# Side-chain substitutions in a minibinder against a DUF3467 domain-containing protein

The target is a DUF3467 domain-containing protein.

Target sequence: MDTSSKAALNPGDVQGIVFTLDGVDELTFARILRDVMGEATFGRPLQIQAQEPRPGLSARLTVAFRRQDRTRAVTAMQRLKTLLLRYGVQVDSVRVPGPGEAM

Starting binder sequence: DDYENRIIFIRWTKKGILLIDVYQDKDGNFLIIFYFGNKTLTIYVKVDDDDDDDYIVVRVKDFLPDEDDDEEDEIEVILFKNGDGGYTFYIEQ

Folding the sequences together gives this model.
């Protein structure tokens, strides 16, 4: 049944590096996602969260990771910055949590 | 409807790419759609406004293929409530 407790994961262990993208249309965003899906840099143990651009809403990309994988997540963040430059995408903001910060 | 929050999660698994679409309705409940290859699974998650839990766990079994008789085919979707009223999602396998 419920043989394991939540000892393997708690809310404070999950962090996200959040990119808020300005002026990105749906087609360009889809191309960015395709490129992200094709690169090992963004693979396990990282998880990619995407919010599509909508009228009046900026698109968002989040690199979600467990605290133990922060170094890998920061590497992915740097790669994503470079990838976005190739598409000429203006990054409105990037939020990087501190070492002890959740979410 | 006139608005939906659509969040797309990309998860690489041992067996391939798992894609998860998350929508939230006006009442704060979630519609979650899992895609793996040609397979889809849709679930509806009701969120109780009186619930003071910091997170919600949704468990999904028997969606991923069991090609190598591995019993690790359970997916856990963990929804963490943000301080701004939104949710952060994490997928565990």
């Amino acid at each position: 049944m419920d043989t394991s407790s939540k000892a393997a994961l708690n809310p404070g262990d999950v962090q996200g590096i959040v990119f808020t993208l300005d002026g990105v249309d749906e087609l360009t965003f889809a191309r960015i996602l395709r490129d992200v899906m094709g690169e090992a840099t963004f693979g396990r143990p990282l998880q990619i969260q995407a919010q599509e651009p909508r009228p009046g809403l900026s698109a968002r990309l989040t690199v979600a990771f467990r605290r133990q994988d922060r170094t890998r997540a920061v590497t992915a963040m740097q790669r994503l910055k470079t990838l976005l430059l190739r598409y000429g995408v203006q990054v409105d903001s990037v939020r990087v949590p501190g070492p002890g910060e959740a979410m | 409807d006139d608005y939906e929050n659509r969040i797309i999660f990309i998860r690489w698994t041992k067996k391939g790419i798992l894609l998860i679409d998350v929508y939230q309705d006006k009442d704060g409940n979630f519609l979650i759609i899992f895609y793996f290859g040609n397979k889809t699974l849709t679930i509806y998650v009701k969120v109780d406004d009186d619930d003071d839990d910091d997170y919600i766990v949704v468990r999904v079994k028997d969606f991923l293929p069991d090609e190598d008789d591995d019993e690790e085919d359970e997916i856990e979707v963990i929804l963490f409530k943000n301080g701004d009223g939104g949710y952060t999602f994490y997928i565990e396998q």

All structures and binding outcomes described here are computed predictions, not measurements.

## Step 1: Y3T, R6K and N82L

Together, Y3T, R6K and N82L are predicted to leave binding about the same. They shrink a loop aromatic, exchange one positive loop residue for another and add a hydrophobic side chain to strand 6. The binder has no reliable placement on the target before or after, and the starting design is kept.

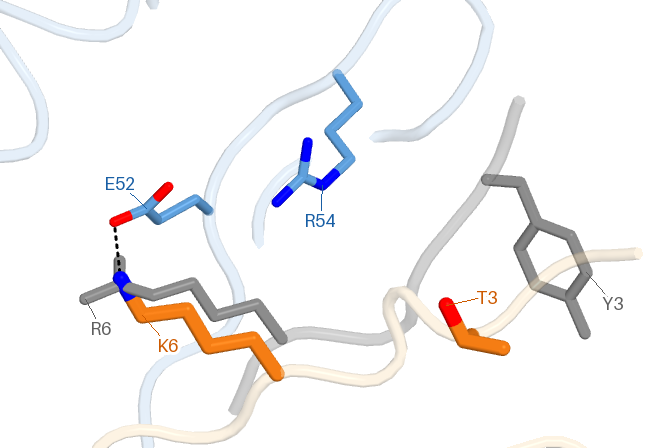
R6K and Y3T, with old side chains in gray, new ones in orange, and target Glu52 and Arg54 in blue. In every panel, a dashed line is a polar contact in that particular model; the text counts only contacts that most of the models share.

## Step 2: T40V, Y55E and Y90E

The combination of T40V, Y55E and Y90E is predicted to diminish binding. Strand 4 loses a hydroxyl, while strands 5 and 7 each trade an aromatic ring for a negative charge. Neither design docks convincingly, so no contact explains the decline, and the substitutions are dropped.

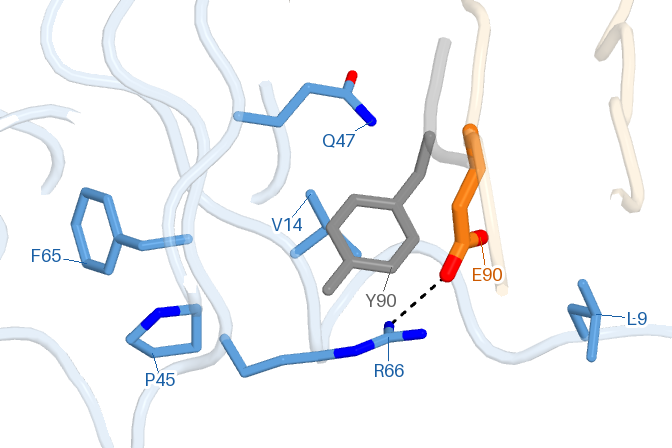
Y90E with target Leu9, Val14, Pro45, Gln47, Phe65 and Arg66.

## Step 3: I8L

I8L makes little difference to predicted binding. The side chain on strand 1 keeps its size and hydrophobicity and changes only its branching. The binder's placement remains uncertain, and Ile8 stays.

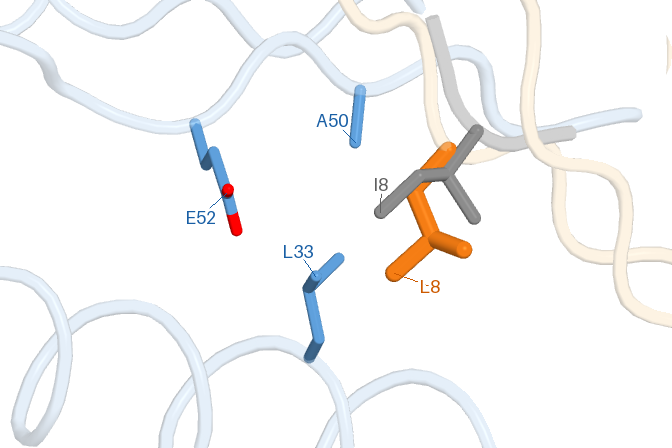
I8L with target Leu33, Ala50 and Glu52.

## Step 4: N29D

With N29D, binding is predicted to hold roughly steady. An amide on strand 3 becomes a negatively charged group of similar shape, and no defined interface emerges. The starting sequence is still the best design so far.

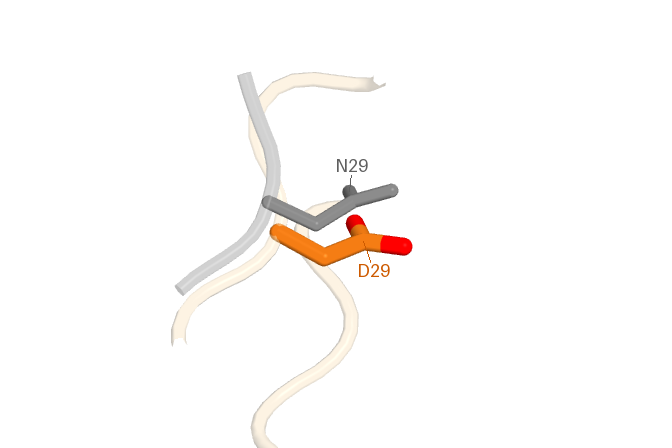
N29D, with no target residue near enough to be drawn.

## Step 5: Y55F, I78M and Y87R

Y55F, I78M and Y87R are predicted to have little joint effect on binding. The variant does, however, take up a defined position. Its Phe55, on strand 5, rests against target Asp13 and Val14. Its Met78, on strand 6, meets target Val14 and Gln47 and uses its backbone to hydrogen-bond with Gln47 and Gln49. Binder Arg87, on strand 7, finds no lasting partner. Plausible contacts alone do not make a better design, and none of these substitutions is kept.

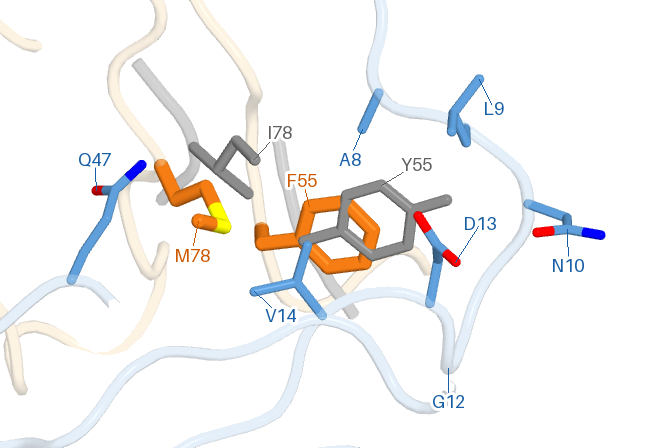
Y55F and I78M near target Asp13, Val14 and Gln47, with the old binder overlaid on the new pose.

## Step 6: N5W

N5W is predicted to diminish binding. A small polar loop residue becomes a bulky aromatic one, but with neither version reliably docked, the cause of the loss is unclear. The binder keeps Asn5.

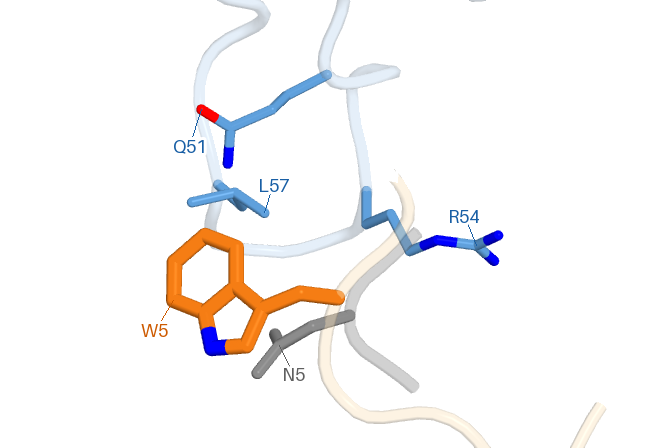
N5W with target Gln51, Arg54 and Leu57.

## Step 7: I78Y, T88S and Y90F

Introducing I78Y, T88S and Y90F is predicted to boost binding. Unlike the starting design, this variant settles into a definite position. Binder Phe90, on strand 7, nestles among target Leu9, Val14, Gln47, Ala64, Phe65 and Arg66. Binder Tyr78 lies against target Ala8 and Leu9, while binder Ser88 only grazes target Met103.

Phenylalanine is tyrosine without the hydroxyl, and it may suit this largely hydrophobic patch because burying an unpaired polar group is costly. The substitutions arrive together, though, so none can take sole credit. All three are carried forward.

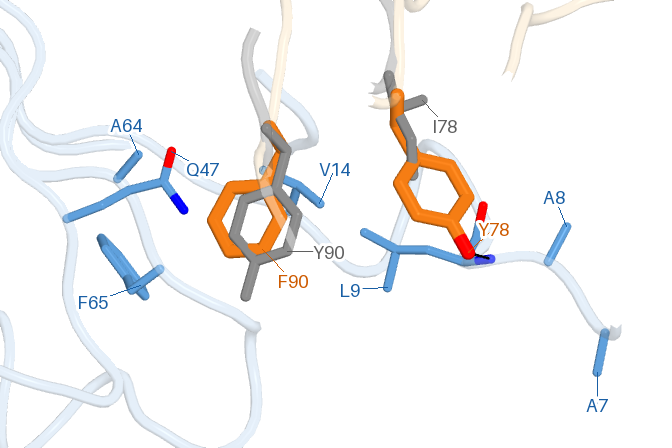
Y90F and I78Y with target Ala8, Leu9, Val14, Gln47, Ala64 and Phe65.

## Step 8: R11H and F90T

Pairing R11H with F90T diminishes predicted binding. In the best design so far, Arg11 on strand 1 hydrogen-bonds to the backbone of target Val36, Met37 and Glu39, and binder Phe90 covers the patch around target Val14. Histidine lacks arginine's reach, and threonine is smaller and more polar than phenylalanine. Either could explain why the variant no longer docks reliably, and both are discarded.

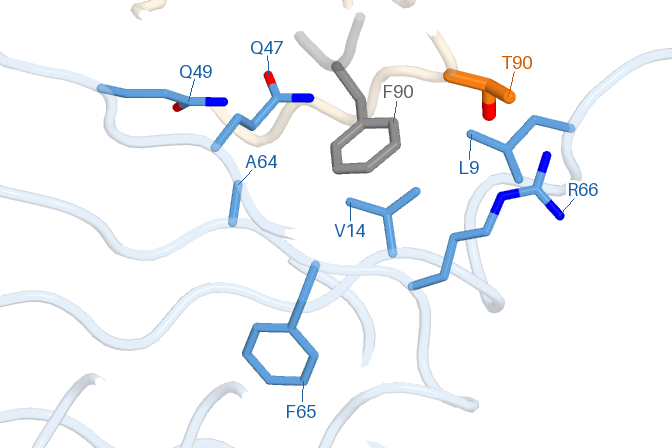
F90T overlaid on the earlier design's pose, near target Leu9, Val14, Gln47 and Phe65.

## Step 9: F90E

On its own, F90E is predicted to diminish binding. Of the target residues that surrounded the ring, only Gln47 touches the glutamate. The binder also shifts, and its Phe80 loses contact with target Leu9, Asn10 and Pro11.

This single substitution shows that position 90 matters in the predictions. A carboxylate seems a poor match for the patch despite the nearby target Arg66, and the ring probably helps hold neighboring contacts in place. Phe90 stays in the binder.

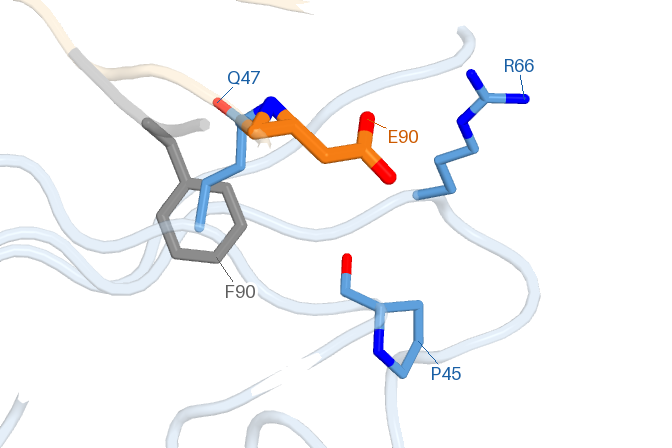
F90E with target Pro45, Gln47 and Arg66, the old binder overlaid on the new pose.

## Step 10: N5T, R59W and F90I

N5T, R59W and F90I are predicted to diminish binding sharply. Beforehand, binder Asn5 brushes target Gln51, Glu52 and Arg54, and binder Arg59, on strand 5, hydrogen-bonds to the backbone of target Ser4. Afterward, no dependable placement remains. Isoleucine may be unable to reproduce the broad, flat face of Phe90, but the other substitutions could also be responsible. None is retained.

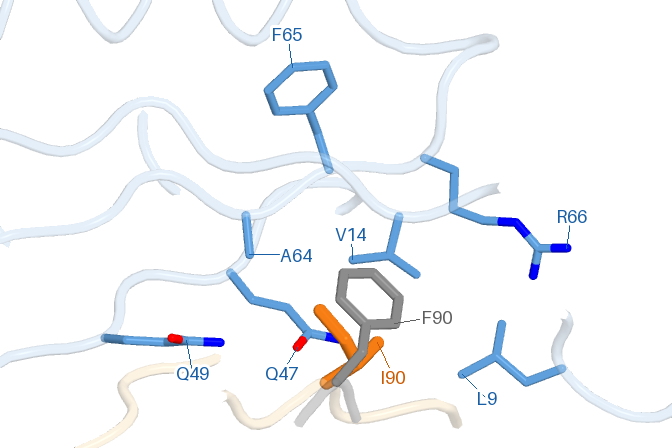
F90I with target Leu9, Val14, Gln47, Gln49, Ala64, Phe65 and Arg66.

## Step 11: I17V, V57A and F90M

With I17V, V57A and F90M, predicted binding is greatly diminished. The first substitution shortens a strand 2 side chain that touches target Met37, and the second trims a strand 5 residue with no regular target contact. The third replaces the ring at position 90 with a flexible chain, and the variant's docking is uncertain. Hydrophobicity alone may be insufficient at that position, although methionine, like isoleucine, is not tested alone here. The step 7 design stands.

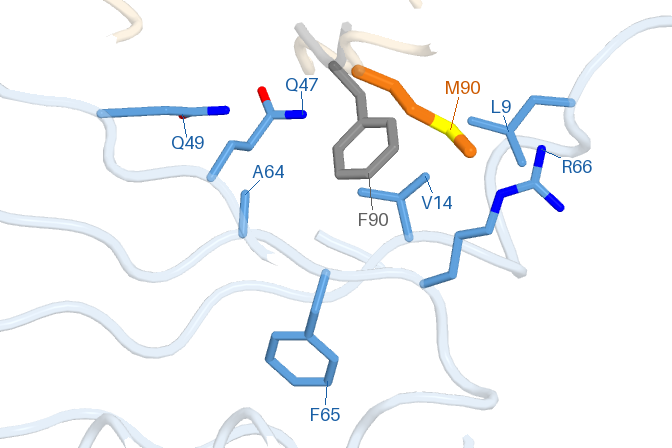
F90M overlaid on the earlier design's pose, near target Leu9, Val14, Ala64 and Phe65.

## Step 12: R11V

R11V is predicted to boost binding substantially. Binder Arg11 hydrogen-bonds to the target backbone at Val36, Met37 and Glu39 and lies along target Gly38, Glu39, Phe42 and Gly43. Valine gives all this up and sits against target Gln47. New packing appears elsewhere: binder Phe9 meets target Gln49, binder Ile10 meets target Ile48, and binder Leu19 meets target Met37.

Valine is compact and favors strand conformations, so it probably lets strand 1 settle against the target strand containing Gln47, Ile48 and Gln49. Giving up one residue's hydrogen bonds can be worthwhile if its neighbors fit better. Val11 is carried forward.

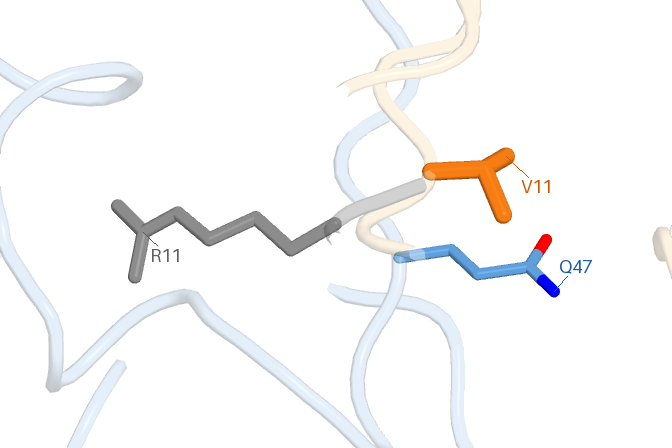
R11V with target Gln47, the old binder overlaid on the new pose.

## Step 13: E4V

The prediction for E4V is diminished binding. Binder Glu4, in a loop, has no persistent target contact in this design, and valine only skims target Arg54. These contacts do not explain the loss, though removing a negative charge near that arginine may play a part. Glu4 is kept.

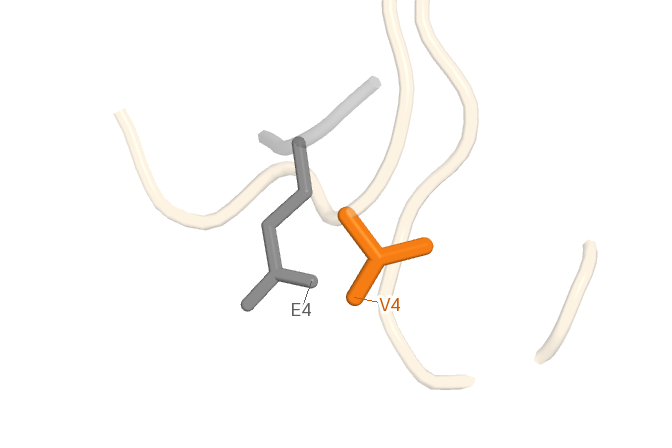
E4V, with no target residue near enough to be drawn.

## Step 14: D70E and F89Y

D70E and F89Y together are predicted to diminish binding steeply. Binder loop position 70 has no stable target partner with either acid, and position 89 on strand 7 keeps its backbone hydrogen bond to target Gln49. The contacts thus offer no explanation for the large cost of an added methylene and hydroxyl. Both substitutions are dropped.

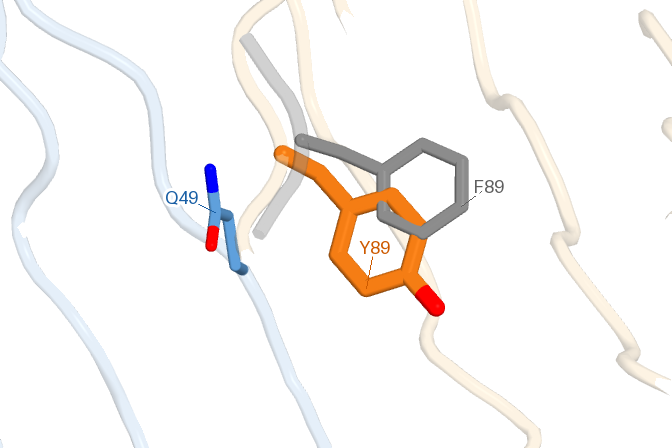
F89Y with target Gln49.

## Step 15: F9N and Y78F

Combining F9N with Y78F is predicted to boost binding. On strand 1, binder Phe9 simply rests against target Gln49, whereas Asn9 hydrogen-bonds to it, a natural pairing for two amides. Binder position 78 loses its hydrogen bond to the backbone of target Leu9 but keeps its ring against that residue. Packing between binder Ile91 and target Gln47 also disappears.

The new polar match may outweigh these losses, although this comparison cannot separate the two substitutions. Both join the best design so far.

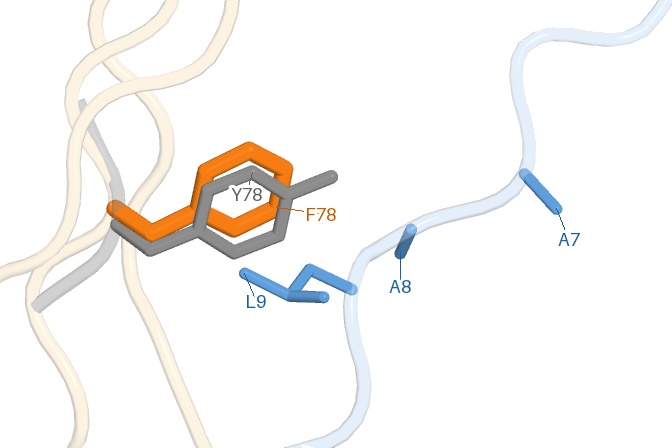
Y78F with target Ala7, Ala8 and Leu9.

## Step 16: I17F and Y55F

I17F plus Y55F diminishes predicted binding. Binder position 17 still touches target Met37, position 55 goes from grazing target Ala8 to leaning on Pro11, and binder Phe80 gains target Val14. However, binder Trp12 loses its packing against target Met37, Phe42 and Ile48. The larger residue at 17 may crowd the tryptophan away from their shared partner, Met37, at a cost the new contacts do not repay. Neither substitution is kept.

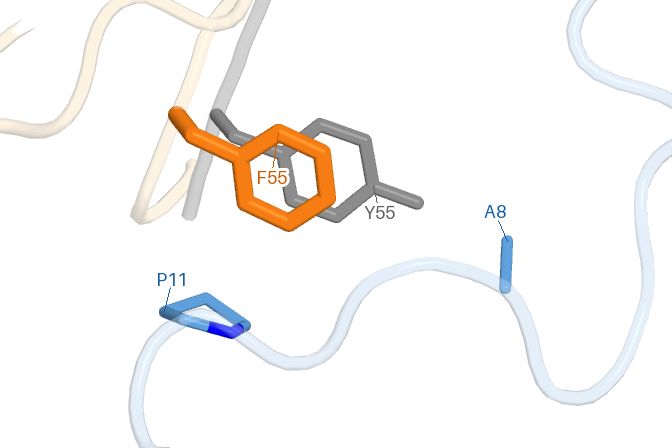
Y55F with target Ala8 and Pro11.

## Step 17: N9T, Y55F and E72F

The set N9T, Y55F and E72F is predicted to diminish binding severely. Binder Thr9 touches target Gln49 without the hydrogen bond that asparagine makes, and loop position 72 loses its faint contact with target Thr3 and Lys6. Binder Phe55 again meets target Pro11, and binder Phe80 gains target Val14 but loses Asn10. Binder Ile10 no longer packs against target Ile48.

As in step 16, a loosened strand 1 may outweigh gains elsewhere, though no single substitution can be blamed. The step 15 design stands.

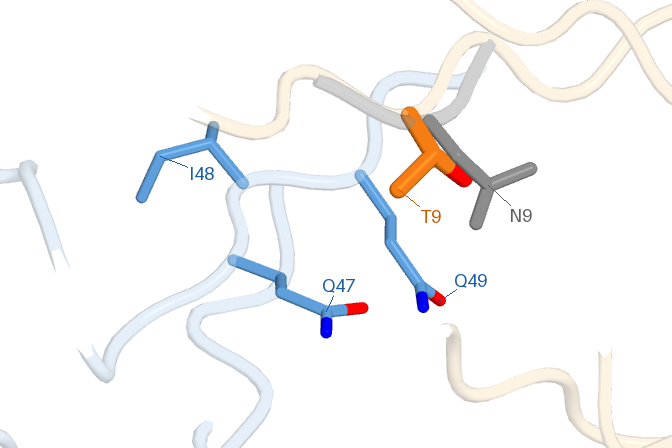
N9T with target Gln47, Ile48 and Gln49.

## Step 18: F78Y

F78Y leaves predicted binding essentially unchanged. The restored hydroxyl hydrogen-bonds to the backbone of target Leu9, and either ring lies against that residue. The bond seems to add little, perhaps because it merely replaces bonds to water. Since this reverses one half of step 15 with little effect, F9N is the likely source of that gain. The binder keeps Phe78.

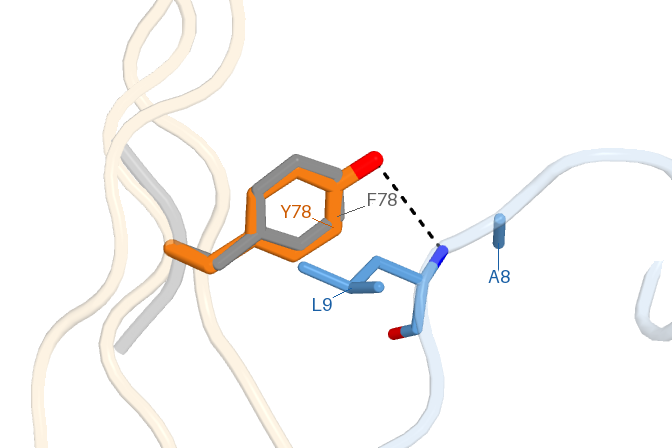
F78Y with target Ala8 and Leu9.

## Step 19: F80E and F89H

With F80E and F89H, binding is predicted to diminish. Binder Phe80, on strand 6, covers target Leu9, Asn10 and Pro11, whereas glutamate makes no lasting contact, plausibly because charge suits leucine and proline poorly. Binder position 89 loses its backbone hydrogen bond to target Gln49 and now only brushes it.

The binder shifts, separating its Ser88 from target Met103 and its Phe90 from target Leu9. Its Ile7 and Tyr55 pick up target Gln49 and Pro11, respectively, but its Lys14 comes close to the like-charged target Arg44. Both substitutions are discarded.

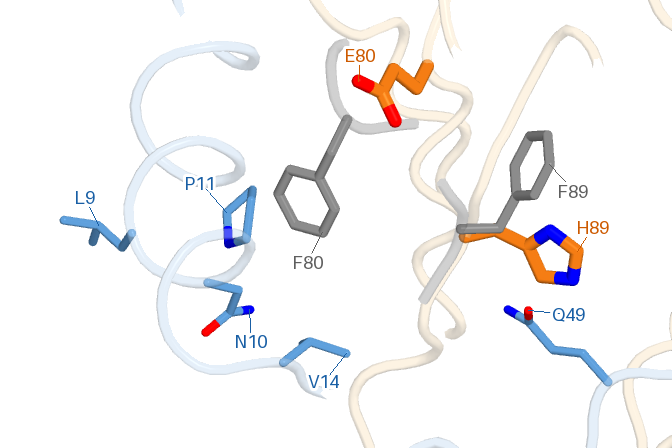
F80E and F89H with target Leu9, Asn10, Pro11, Val14 and Gln49.

## What this target wants from a binder

The best design overall comes from step 15. It carries F9N, R11V, I78F, T88S and Y90F, has a confidently modelled interface, and is predicted to bind far better than the start.

Final binder sequence: DDYENRIINIVWTKKGILLIDVYQDKDGNFLIIFYFGNKTLTIYVKVDDDDDDDYIVVRVKDFLPDEDDDEEDEIEVFLFKNGDGGYSFFIEQ

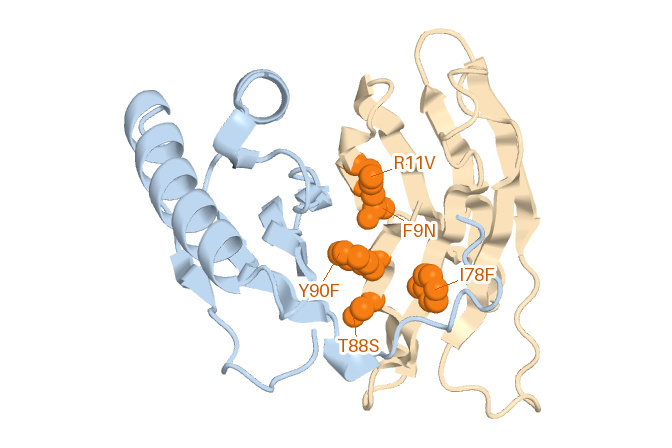
The whole final complex, with the target in pale blue, the binder in pale orange and side chains that differ from the start as orange spheres.

The predictions favor a binder that engages the target strand from Gln47 to Gln51. Binder Ile8 and Ile10 pair backbone to backbone with target Ala50 and Ile48, while the backbones of binder Phe89 and Ile91 bond to target Gln49 and Gln47. Along strand 1, they prefer a hydrogen-bonding asparagine at 9 and a compact valine over arginine at 11.

On either side, they favor hydrophobic cover. Binder Phe90 occupies the patch around target Leu9, Val14 and Phe65, supported by Phe80 and either phenylalanine or tyrosine at 78. Binder Trp12 and Ile17 meet the target helix at Met37. Complementary charges complete the final model, with binder Glu4, Arg6, Glu76 and Glu92 forming salt bridges to target Arg54, Glu52, Lys6 and Arg66, respectively. The first of these may explain the cost of E4V.

The predictions argue most directly against glutamate at binder position 90 and valine at 4. Evidence from combined substitutions also cautions against other nonaromatic residues at 90, charge at 80, extra bulk at 17, replacing Phe89, and gaining contacts elsewhere at the expense of those on strand 1.